# Shaping a minibinder for a CesT family chaperone

Our target was a CesT family type III secretion system chaperone from Hahella. Its binding site combined a helical stretch with neighbouring strands and loops.

The target sequence: MHTYNQFESLLFRFCQRHQIAMIRPDANLHYVVYIDNLAVRCFSQSGSIYLQIDLEELPGAGPEHTQTGKHLMQQSLLDSLQTSSVVALDQQNRVILFQTLPLDDCQLHDLETAMETLANQAEAYGGILGS

The starting minibinder, 86 residues long: SKEQEEMKKFAKGFLAQLVKNFKEGKINEEKAYKLVRSQVNFIEDVLNDEDYEEILEYYIKTVKEEIGSEEIAKMLEEIYEKKFLN

In silico complex, binder last:
Amino acid sequence: MHTYNQFESLLFRFCQRHQIAMIRPDANLHYVVYIDNLAVRCFSQSGSIYLQIDLEELPGAGPEHTQTGKHLMQQSLLDSLQTSSVVALDQQNRVILFQTLPLDDCQLHDLETAMETLANQAEAYGGILGS
Amino acid sequence: SKEQEEMKKFAKGFLAQLVKNFKEGKINEEKAYKLVRSQVNFIEDVLNDEDYEEILEYYIKTVKEEIGSEEIAKMLEEIYEKKFLN
């Protein structure tokens, strides 16, 4: 019998309130939750909740690759003044947007706010990537 | 090359603005850590190894002198050691 841990219980409550189907976790215990057609990867590690959206890869052509990456880093620096989300490159050279929340004190409304913020930022960064 | 020099200038300017934001209390150490980590991952992708090493050394020095964060400095030193001393 599977018993939900604290993180899973919180995520389940979020999905129920918003009528979202919760997909089974992968082998690494990562859950995928869809917000307005955005796939949000959700997992817990070391007492924190991680919310991650995988965006597109940087363009593969030389000058465009560098210029788009510079634009993303500049925008991430500006956005840090208002949000806790961070833009990074993953090991597959894909642009990712992620945010962390402390698990111990996280309430449902904190998760809801984080998801809304992340989705809004994903739309903005997707525009920079030209999607 | 000209592209490498412009990219090094961008990397230094990014850190300068980050330091300014930190000193003004607009971002905390946790945000600074994440921003520096992301920037360092990006510049490794676009700089050759010689220029990347130069920028890492600059970042380590600047973080220690201007931010005083042991955690950020340790993260950068581990990246440096793994890439260039191993």

The binder's first helix lay along target residues Lys70 to Leu81, while its second also reached the strand running from Val86 to Leu89. Every structure here, and every gain, loss or tie, was computed rather than measured. At each step, we compared one change with the best design so far, the working design.

## 1. F10V

We began with F10V in the binder's first helix, where Phe10 rested against the target's Lys70, Met73 and Gln74. Predicted binding was sharply reduced, so phenylalanine stayed. Valine still reached Lys70 and Met73, but several neighbouring contacts shifted. It was probably too small to replace the ring.

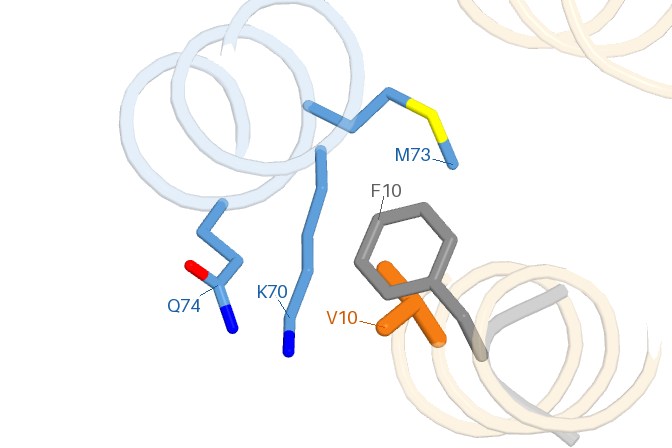
F10V, with the old side chain gray, the new one orange, and target residues Lys70, Met73 and Gln74 blue. The close-ups each come from a single predicted structure, whose polar contacts are dashed; a bond that most other predictions lack is treated as absent in the text.

## 2. F42Q

In the second helix, F42Q replaced a ring seated among the target's Leu58, Gly69, Lys70, Met73 and Leu89. The variant scored far below the working design and was dropped. It could not be placed reliably on the target, but a polar amide plausibly suited this greasy pocket poorly.

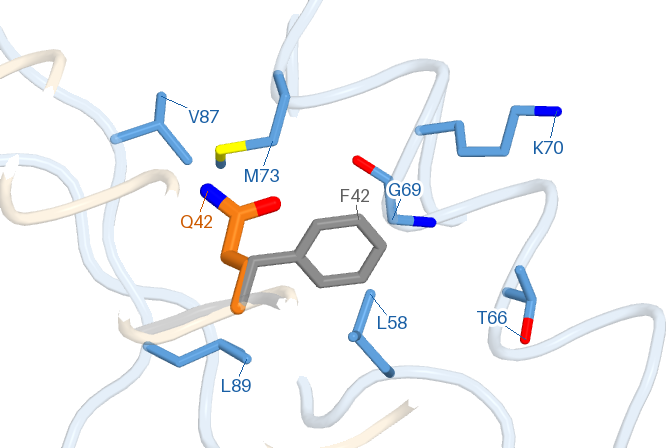
F42Q overlaid on the working design's pose, near target Leu58, Met73 and Leu89.

## 3. F10R

F10R put arginine in place of the ring touching target Lys70, Met73 and Gln74. The modelled interaction got much weaker, and we kept Phe10. No dependable pose emerged, so repulsion between arginine and Lys70 remained only a possible explanation.

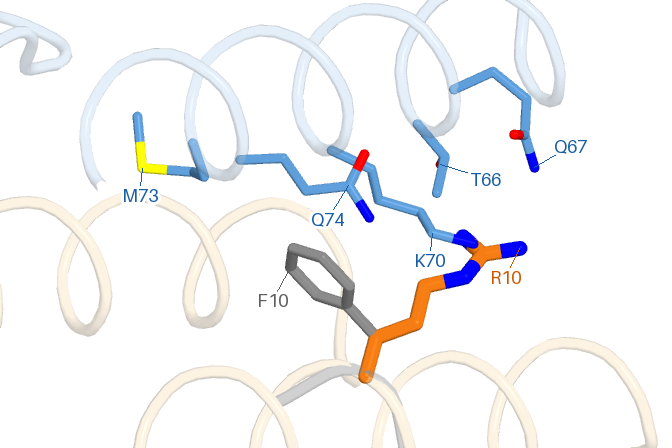
F10R overlaid on the working design's pose, beside target Lys70, Met73 and Gln74.

## 4. V46L

V46L lengthened a second-helix residue that only grazed target His65 and Thr66. Predicted binding improved, and the change was carried forward. Leucine reached Gly69, while binder Phe42 traded target Leu58 and Lys70 for Leu72 and Val87. Glycine leaves a hollow on a helix surface, which leucine may have filled.

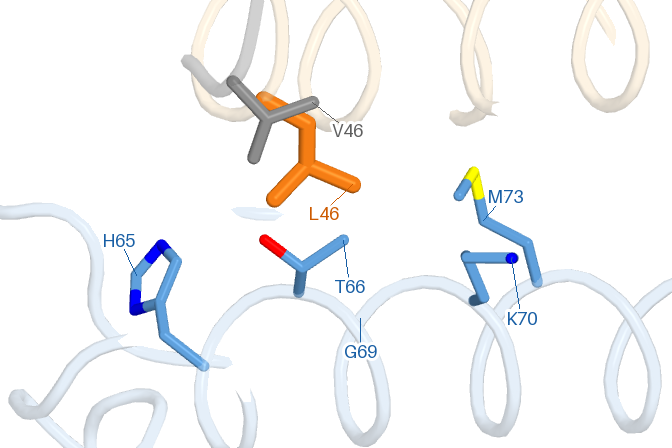
V46L beside target His65, Thr66 and Gly69.

## 5. L18I

Back in the first helix, L18I altered a leucine that brushed target Leu77. This scored below the working design, so Leu18 stayed. Isoleucine touched Leu77 just as lightly, while binder Ser38 lost target Ala88. The local contacts explained little, though isoleucine's branching near the backbone generally suits helices less well.

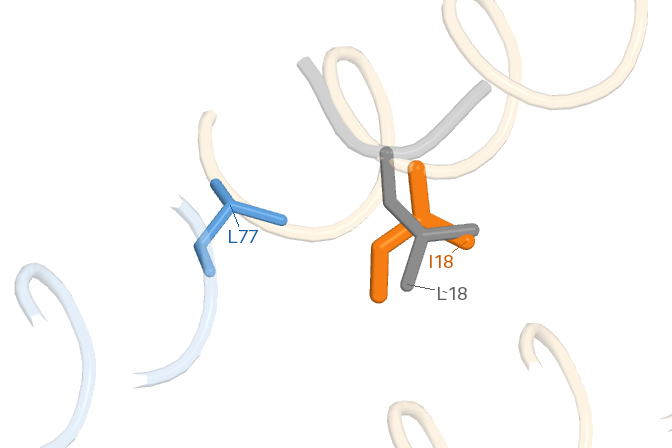
L18I next to target Leu77.

## 6. F42Y

F42Y added a hydroxyl to the ring now surrounded by target Leu72, Met73, Val87, Ala88 and Leu89. Predicted binding fell steeply, and we retained phenylalanine. Tyrosine shifted toward Leu58 and Gly69 and hydrogen-bonded to the backbone of Thr66 and Lys70. Those bonds apparently could not offset a poor match to the nonpolar pocket.

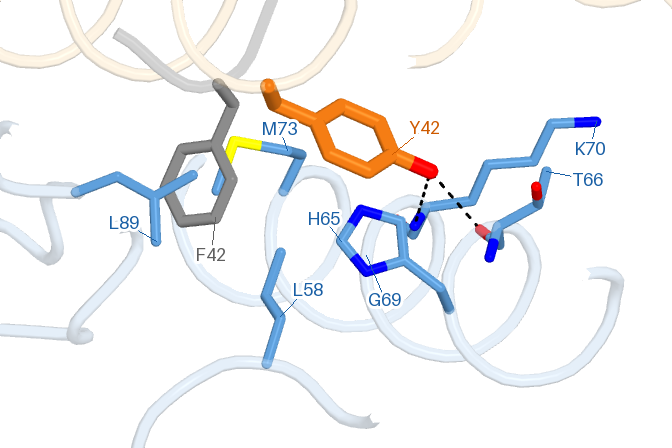
F42Y among target Leu58, Thr66, Gly69, Lys70 and Met73.

## 7. E30L

Early in the second helix, E30L replaced a glutamate that skimmed target Thr100. Predicted binding was essentially unchanged, and Glu30 remained. Leucine found no lasting partner on the target, suggesting that this position contributed little.

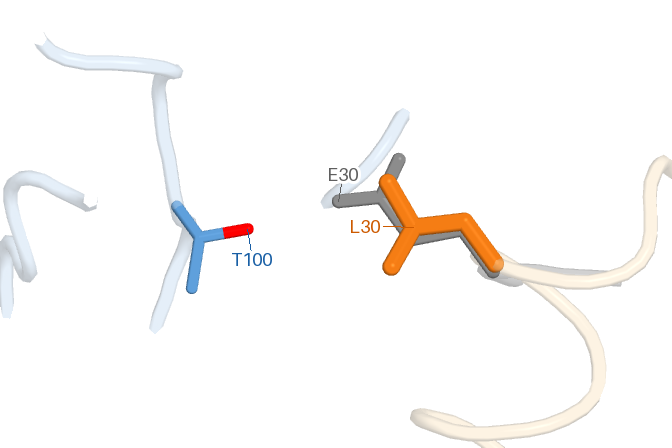
E30L near target Thr100.

## 8. F10M

F10M exchanged the ring lying against target Lys70, Met73 and Gln74 for a flexible, nonpolar chain. It scored level with the working design, which kept Phe10. Methionine held only Lys70, while binder Met7 gained target Thr66 and binder Phe14 gained Gln74. Taken with valine and arginine, this suggested that nonpolar bulk mattered more than the ring itself.

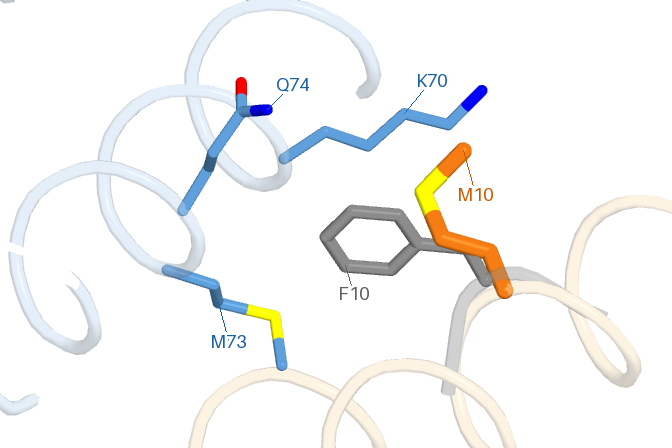
F10M facing target Lys70, Met73 and Gln74.

## 9. N41Q

N41Q extended a second-helix amide that scarcely reached target Leu89. The modelled interaction got stronger, and Gln41 joined the working design. Glutamine hydrogen-bonded to the backbone of Leu89. Its extra methylene probably brought the same chemical group within range of the strand.

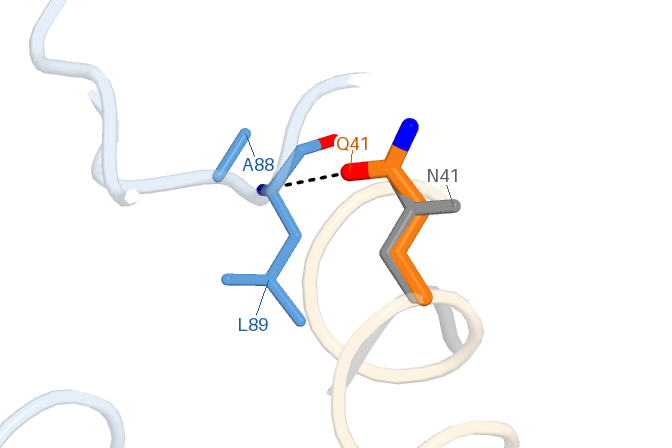
N41Q alongside target Ala88 and Leu89.

## 10. F14Q

F14Q put an amide where a first-helix ring had leaned on target Met73 and Leu77. The variant scored above the working design and replaced it. Glutamine lay against Gln74, and binder Leu18, Lys34 and Leu35 gained contacts with target Leu77, Phe98 and Val86, respectively. Removing the bulky ring may have let both helices settle more closely.

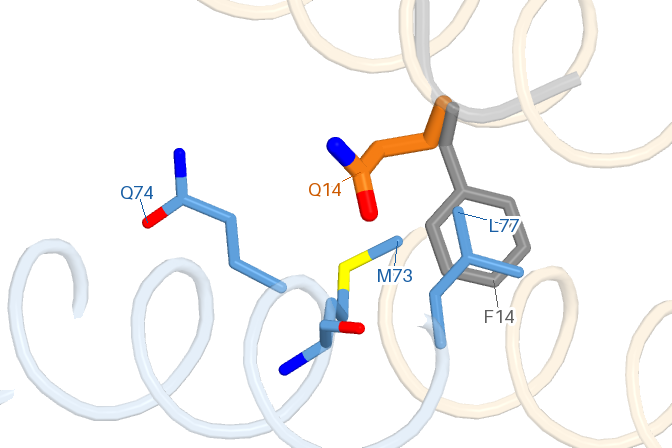
F14Q beside target Met73, Gln74 and Leu77.

## 11. F42M

F42M replaced the ring enclosed by target Gly69, Leu72, Met73, Val87, Ala88 and Leu89. Predicted binding was reduced, so Phe42 stayed. Methionine kept the helical contacts and Leu89 but missed Val87 and Ala88. Although nonpolar, it seemingly lacked the breadth to fill the pocket.

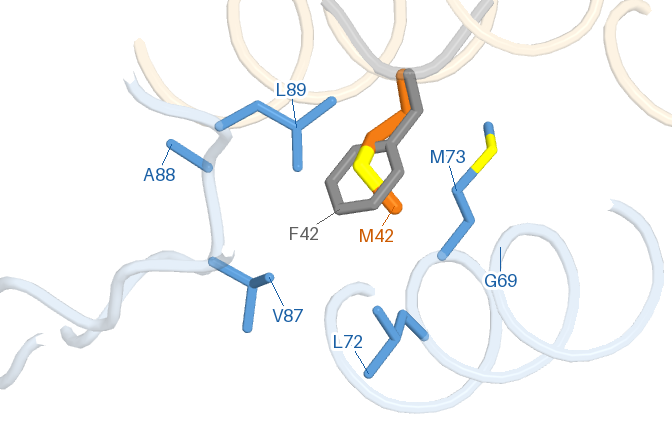
F42M among target Leu72, Met73, Val87, Ala88 and Leu89.

## 12. D45T

D45T removed the charge from a second-helix residue that hydrogen-bonded to target His65 and touched Leu89. The modelled interaction held steady, and we kept aspartate. Threonine bonded to His65 through both side chain and backbone, so the negative charge appeared dispensable.

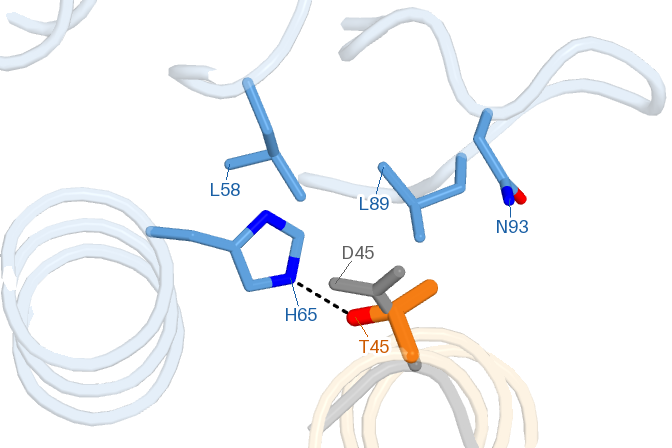
D45T near target His65 and Leu89.

## 13. L46E

One position along, L46E introduced a charge where leucine covered target Gly69. The result scored far below the working design and was set aside. Glutamate hydrogen-bonded to His65 and Thr66 but left Gly69, and binder Ile43 lost target Met73. The new bonds probably could not repay the lost packing and the cost of pulling a carboxylate from water.

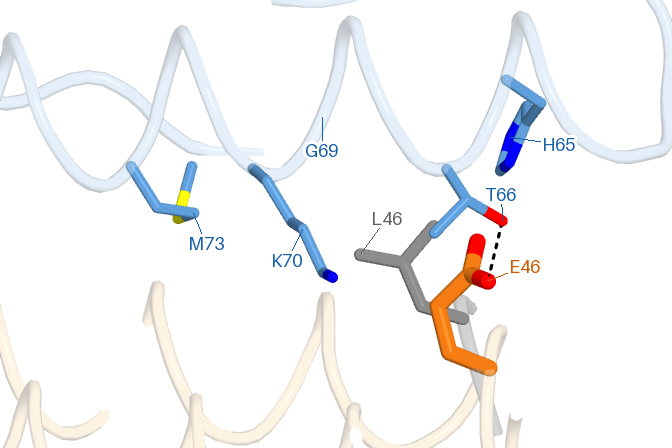
L46E beside target His65, Thr66 and Gly69.

## 14. D45Y

D45Y placed a large ring where aspartate met target His65 and Leu89. Predicted binding stayed about the same, leaving Asp45 in place. Tyrosine touched Leu58, His65, Leu89 and Asn93 and hydrogen-bonded to the backbone of Pro59. The contacts did not explain why this wider footprint brought no gain.

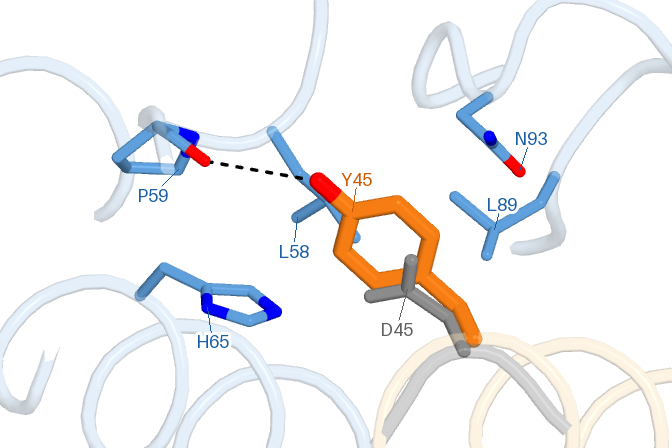
D45Y with target Leu58, Pro59, His65, Leu89 and Asn93.

## 15. F42Y

F42Y came up again, now with Gln14 and Gln41 in the binder and the ring contacting target Gly69, Leu72, Met73 and Val87 through Leu89. The modelled interaction became far weaker, and phenylalanine remained. This time tyrosine kept all those partners except Gly69. So similar a fit pointed to the hydroxyl, perhaps buried without a hydrogen-bond partner.

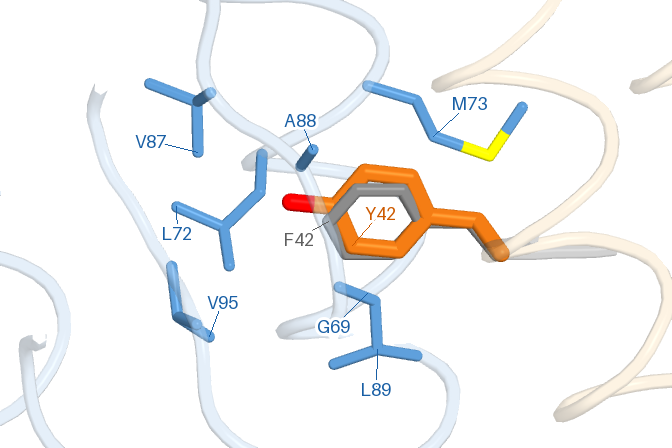
F42Y among target Leu72, Met73, Val87, Leu89 and Val95.

## 16. K34R

In the second helix, K34R replaced a lysine that lay across target Val86 and Phe98 and hydrogen-bonded to Thr100. The two designs scored about equally, so lysine stayed. Arginine kept Phe98 and Thr100, lost Val86 and bonded to Tyr50, apparently an even trade.

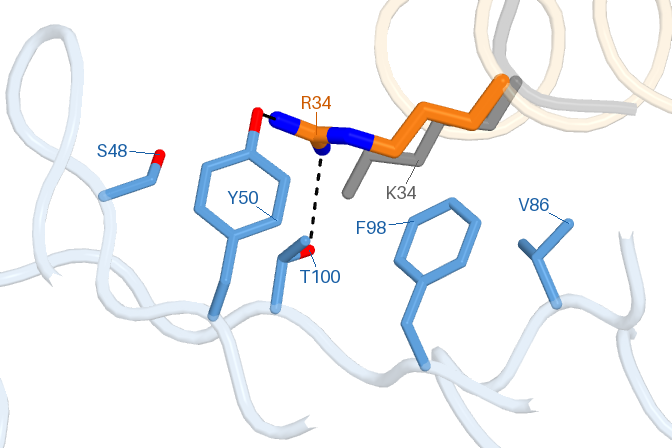
K34R near target Tyr50, Val86, Phe98 and Thr100.

## What this target wants from a binder

The best design combined V46L, N41Q and F14Q. It scored far above the start, with a confidently predicted interface.

Its sequence: SKEQEEMKKFAKGQLAQLVKNFKEGKINEEKAYKLVRSQVQFIEDLLNDEDYEEILEYYIKTVKEEIGSEEIAKMLEEIYEKKFLN

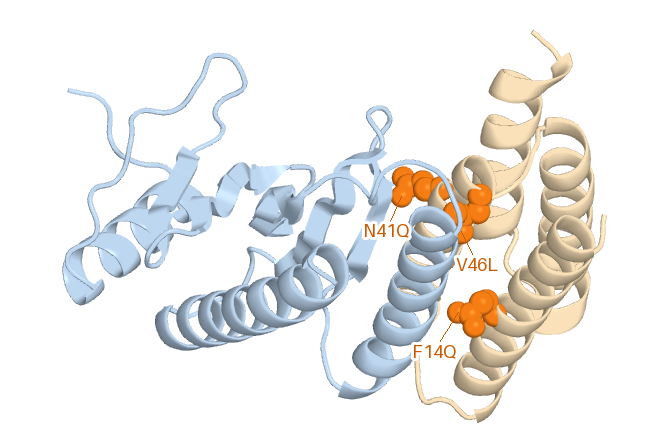
The final complex, target pale blue and binder pale orange, with side chains that differ from the start as orange spheres.

The predictions favored a nonpolar centre: phenylalanine at binder position 42, spanning the target's helix and strand, leucine at 46 over Gly69, and phenylalanine or methionine at 10 beside Lys70. Around it, they preferred glutamine at 41, long enough to reach the backbone of target Leu89, glutamine over phenylalanine at 14, and leucine over isoleucine at 18. Positions 30, 34 and 45 tolerated the changes tried.

The changes to avoid, by these predictions, were above all polar groups at 42, glutamate at 46, and valine or arginine at 10. Even when they added hydrogen bonds, polar replacements at 42 and 46 sharply reduced predicted binding.